# Designing a minibinder for a DUF874 family protein

The starting design is a 94-residue minibinder whose two helices lie along a helical stretch of its target, a DUF874 family protein from Helicobacter pylori. Every structure here, and every gain, loss or tie in binding, is a computational estimate rather than a measurement.

Target sequence: SLLLAACSAGDTDKQIELEQEKQKTEQEQQKAEQERQKANKSGIELEQERQKTEQERRKTNKSEIELANSQIKVEQEQQKTEQEKQKTINTQKDF

Starting binder: HIILHIIIVLIPIIRILLRQIRKIRKYKRQIRQYIREAEEEKENGEGDEEKIEKQLKRLRKNKKYLKKQRKKLLFHLRRAHKRLRIAIYIYANQ

The binder's first helix lays I2, I6, V9, L10 and I13 against the target between L46 and R57, then continues past target T60, L67 and Q71. The second helix adds salt bridges to target E49, E56 and E77. Each step makes replacements in the parent sequence, the best design so far, and is compared with it.

## Step 1: I to R at position 16, Y to N at position 34

What happens when two first-helix residues become more polar?

Result: Predicted binding is greatly improved, and both replacements enter the parent sequence. Like the isoleucine, R16 rests on target T60, but its long, charged side chain also forms a hydrogen bond to N61 and a salt bridge with E64. N34 keeps the tyrosine's contact with target Q78 and loses those with E75. The binder also shifts, so neither replacement can take sole credit.

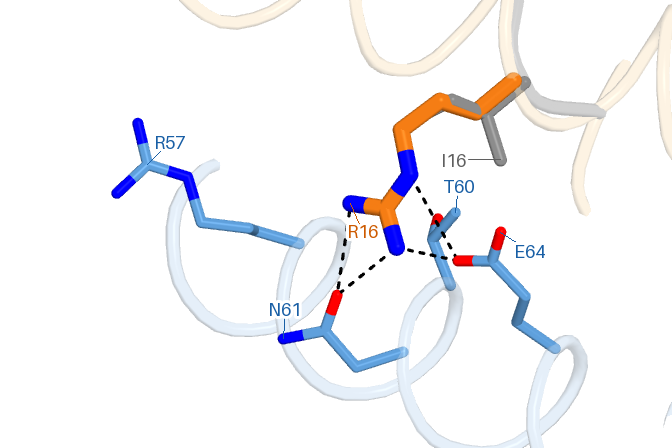
I to R at position 16 near target R57, T60, N61 and E64, with the old side chain gray, the new one orange and target residues blue. Each close-up shows one of several predicted models, with close polar atoms joined by dashes; only those that persist from model to model count as bonds in the text.

## Step 2: Q to K at position 20, Y to I at position 89

How do a new lysine and a new isoleucine fare together?

Result: Predicted binding is sharply reduced, and both are dropped. Binder Q20 hydrogen-bonds to target S63 and the T60 backbone, while Y89 touches target A32. The variant cannot be placed reliably. Losing glutamine's amide, which both donates and accepts hydrogen bonds, may matter, but the two effects cannot be separated.

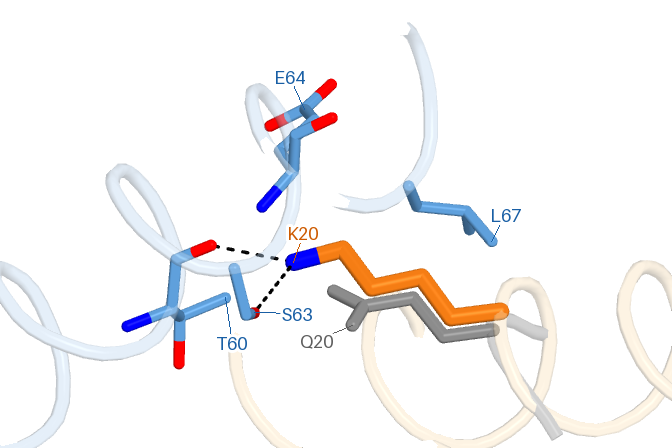
Q to K at position 20, with target T60, S63, E64 and L67.

## Step 3: L to F at position 17

What does an aromatic ring do here?

Result: It reduces predicted binding, so leucine stays. Binder L17 lies against target T60, and phenylalanine touches K59 as well. The added contact does not explain the loss, though the rigid ring may fit less comfortably.

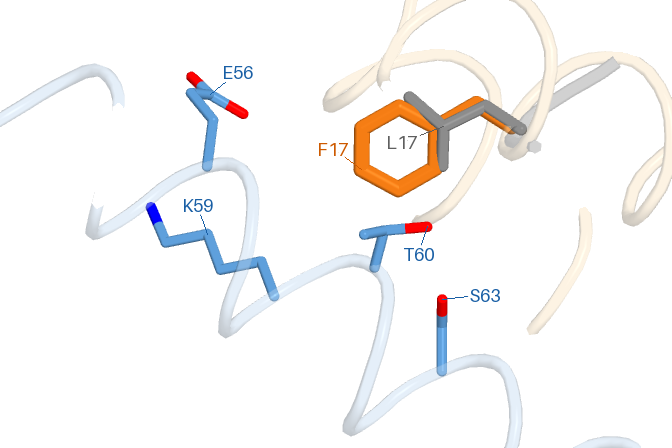
L to F at position 17, with target E56, K59, T60 and S63.

## Step 4: N to S at position 34

Does a shorter polar side chain matter?

Result: Predicted binding is essentially unchanged, and the parent sequence stands. Asparagine leans on target Q78, which serine only grazes, suggesting that this contact contributes little at this stage.

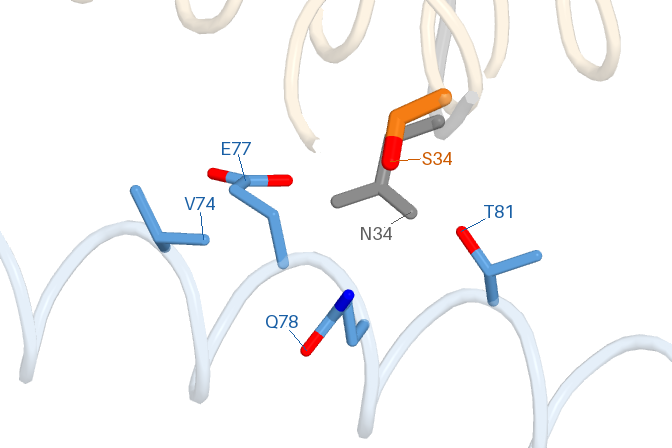
N to S at position 34, with target V74, E77, Q78 and T81.

## Step 5: N to W at position 62

What follows from placing tryptophan on the second helix?

Result: Predicted binding is reduced, and asparagine remains. Binder N62 hardly reaches target K73 and E77, whereas tryptophan presses against S70 and K73. Its bulk may be awkward here, but the contacts give no clear cause.

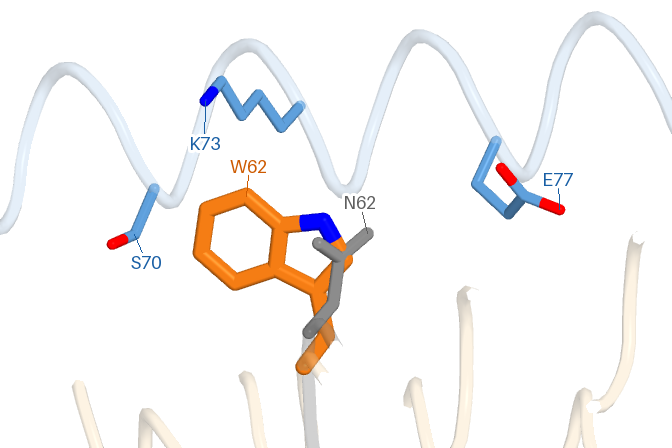
N to W at position 62, with target S70, K73 and E77.

## Step 6: A to F at position 87

How does a ring compare with a methyl group near the binder's end?

Result: Predicted binding is improved, and F87 joins the parent sequence. Alanine has no lasting target contact, but phenylalanine reaches E49, plausibly covering the nonpolar part of that side chain. Nearby, binder R83 gains hydrogen bonds to target T53 and the E49 backbone, which may also help.

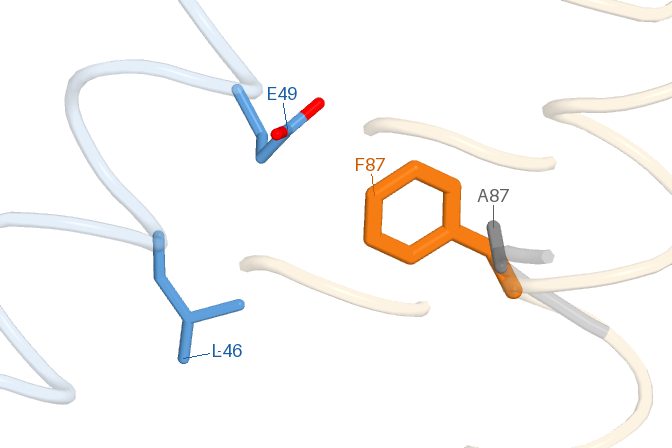
A to F at position 87, with target L46 and E49.

## Step 7: L to E at position 73, A to R at position 80

What if two nonpolar residues take on charges?

Result: Predicted binding is severely reduced, and neither is kept. Binder L73 only brushes target S63 and L67, and A80 only brushes E56. No dependable arrangement emerges for the variant. Charges may be hard to accommodate along this face of the helix, though either replacement could be responsible.

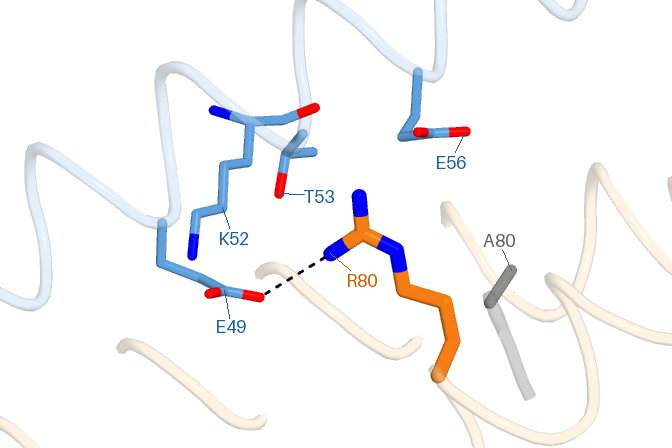
A to R at position 80, with target E49, K52, T53 and E56.

## Step 8: H to N at position 76

What is the effect of trading a ring for an amide?

Result: The trade leaves predicted binding about the same, so histidine stays. It rests on target K59, which asparagine scarcely reaches, and that contact appears dispensable.

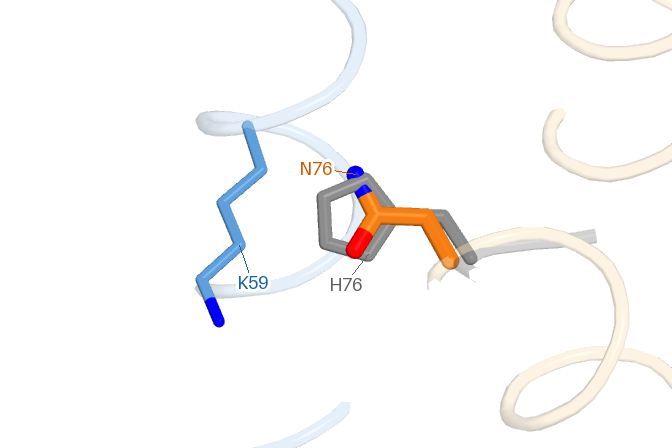
H to N at position 76, with target K59.

## Step 9: N to L at position 62

How does leucine behave at this position?

Result: Predicted binding holds level, and the parent sequence is retained. Leucine contacts target K73 and V74, where asparagine only skims K73, but binder R16 loses its salt bridge with target E64. Neither larger residue tried here turns extra contact into a gain.

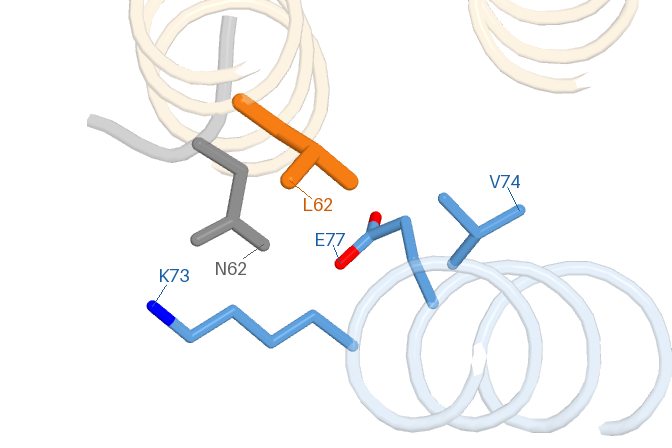
N to L at position 62, with target K73, V74 and E77.

## Step 10: Q to H at position 55

What changes when histidine takes a glutamine's place?

Result: Predicted binding is reduced, and Q55 stays. Both side chains hydrogen-bond to target E77 and T81, and histidine also lies against E77. These contacts do not account for the decline, although flexible glutamine may reach its partners with less strain.

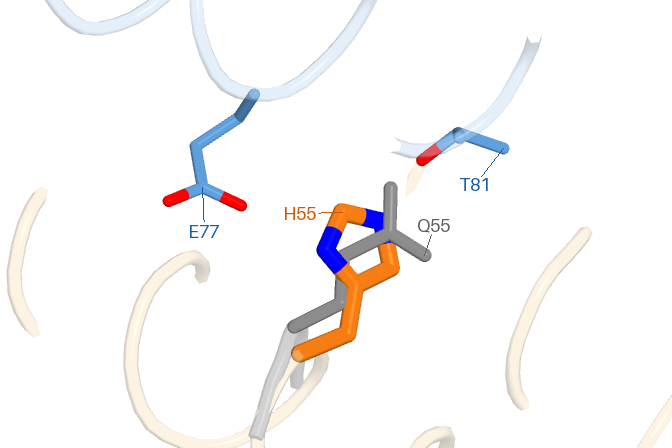
Q to H at position 55, with target E77 and T81.

## Step 11: R to H at position 16

How does histidine compare with arginine?

Result: Predicted binding is greatly reduced, so R16 remains. Shorter and mostly uncharged, histidine loses the links to target N61 and E64 and makes only glancing contact with T60. Binder R19 and K23 form salt bridges with E64 instead, apparently without compensating. This suggests that arginine's reach and charge matter at this particular spot.

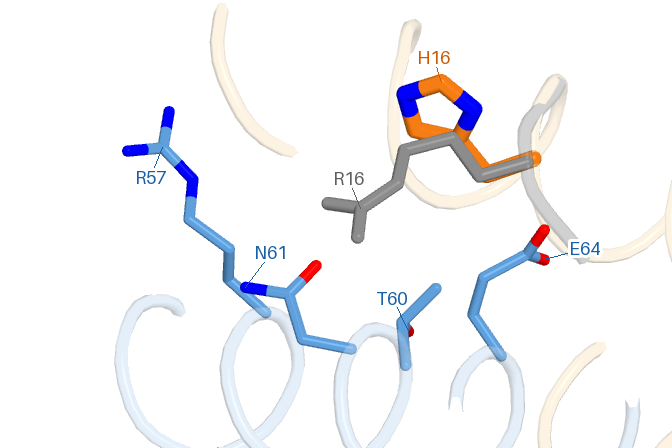
R to H at position 16, with target R57, T60, N61 and E64.

## Step 12: I to V at position 24, L to W at position 59

What comes of shrinking one nonpolar residue and enlarging another?

Result: The pair reduces predicted binding and is discarded. Valine preserves the contact with target L67, while tryptophan adds Q78 to leucine's contact with E77. Binder Q55 loses a hydrogen bond to target E77, and E37 its salt bridge with target K85. Tryptophan may disturb its neighbours, but it is not tested alone.

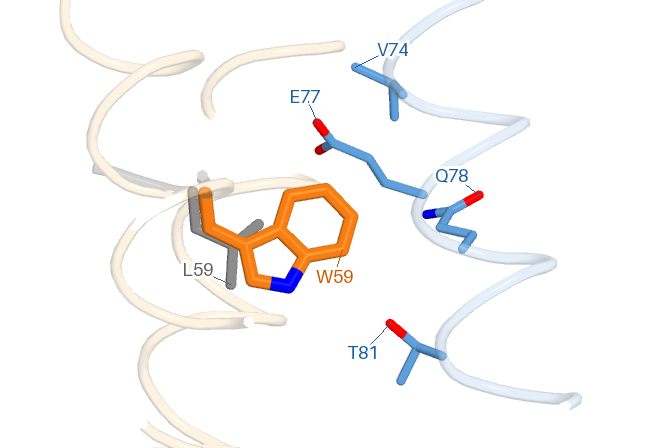
L to W at position 59, with target V74, E77, Q78 and T81.

## Step 13: R to Q at position 83

What happens when this side chain becomes neutral?

Result: Predicted binding is steeply reduced, and arginine is retained. Binder R83 forms salt bridges with target E49 and E56, plus hydrogen bonds to T53 and the E49 backbone. Glutamine manages only a hydrogen bond to E49, probably lacking the length and charge to span both glutamates.

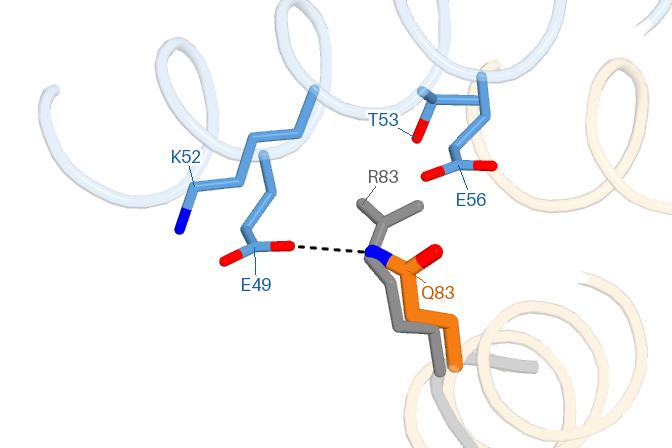
R to Q at position 83, with target E49, K52, T53 and E56.

## Step 14: A to L at position 38

What does a longer nonpolar side chain do late in the first helix?

Result: It improves predicted binding, and L38 enters the parent sequence. Alanine makes no consistent contact, while leucine settles against target T81, whose methyl group offers a small nonpolar surface. Binder N34 also gains hydrogen bonds to target T81 and the E77 backbone, suggesting a snugger local fit.

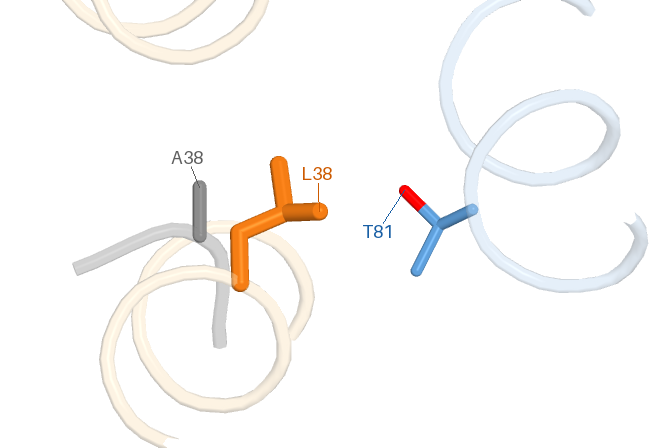
A to L at position 38, with target T81.

## Step 15: I to V at position 24, Y to F at position 27

Does removing a methyl group and a hydroxyl make a difference?

Result: Predicted binding is effectively unchanged, and neither is adopted. Valine still meets target L67. Phenylalanine gives up tyrosine's hydrogen bond to target Q71 but still touches Q71 and V74, adding L67 and S70. The gains and losses may cancel.

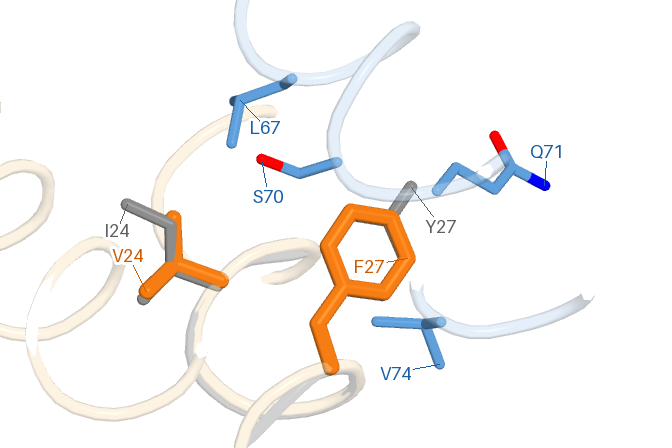
Y to F at position 27 and I to V at position 24, with target L67, S70, Q71 and V74.

## Step 16: I to L at position 31

How much does side-chain branching matter?

Result: Predicted binding is reduced, so isoleucine stays. Binder I31 sits against target V74, whereas leucine holds no stable target contact. The two are the same size, so shape is the likely cause.

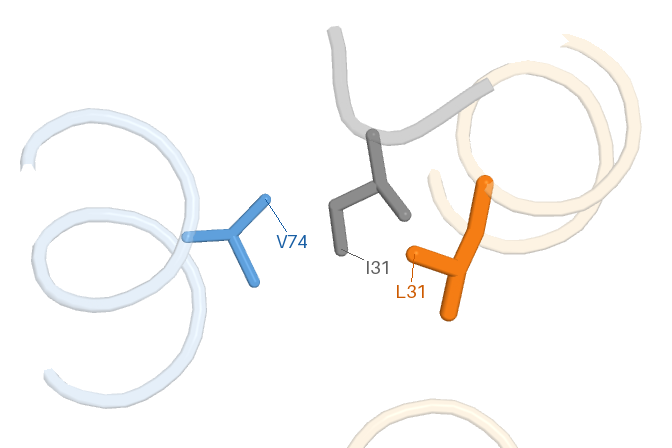
I to L at position 31, with target V74.

## What this target wants from a binder

The best design comes from step 14 and carries R16, N34, L38 and F87. Its predicted binding is greatly improved over the start, and its interface is modelled with confidence.

Final binder: HIILHIIIVLIPIIRRLLRQIRKIRKYKRQIRQNIRELEEEKENGEGDEEKIEKQLKRLRKNKKYLKKQRKKLLFHLRRAHKRLRIFIYIYANQ

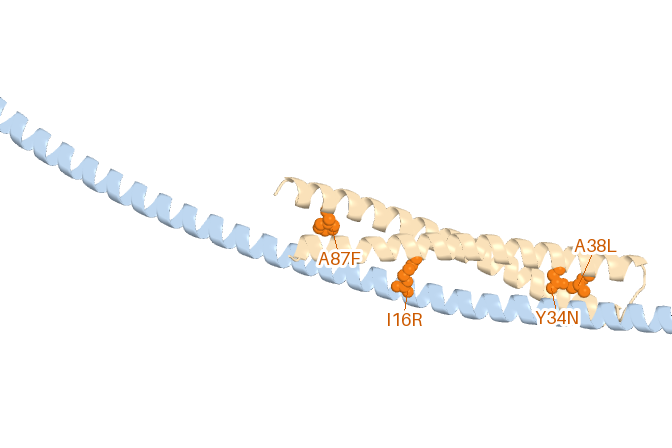
The final complex, with the target pale blue, the binder pale orange and side chains that differ from the start as orange spheres.

The predictions favor long, positive side chains at two binder positions: R16 facing target N61 and E64, and R83 between target E49 and E56. They also favor fitted nonpolar contacts, with binder L17 on target T60, I31 on V74, L38 on T81 and F87 on E49. Glutamine is preferred to histidine at position 55. Binder Q20 and the nonpolar row from I2 to I13 also line the modelled interface, though none is tested alone.

Positions 34 and 76 tolerate the smaller polar residues tried. The predictions argue against shortening and neutralizing either key arginine, adding aromatic bulk at 17 or 62, or charging 73 and 80 together. Here, enlarging a side chain pays off only where an alanine previously has no lasting contact with the target.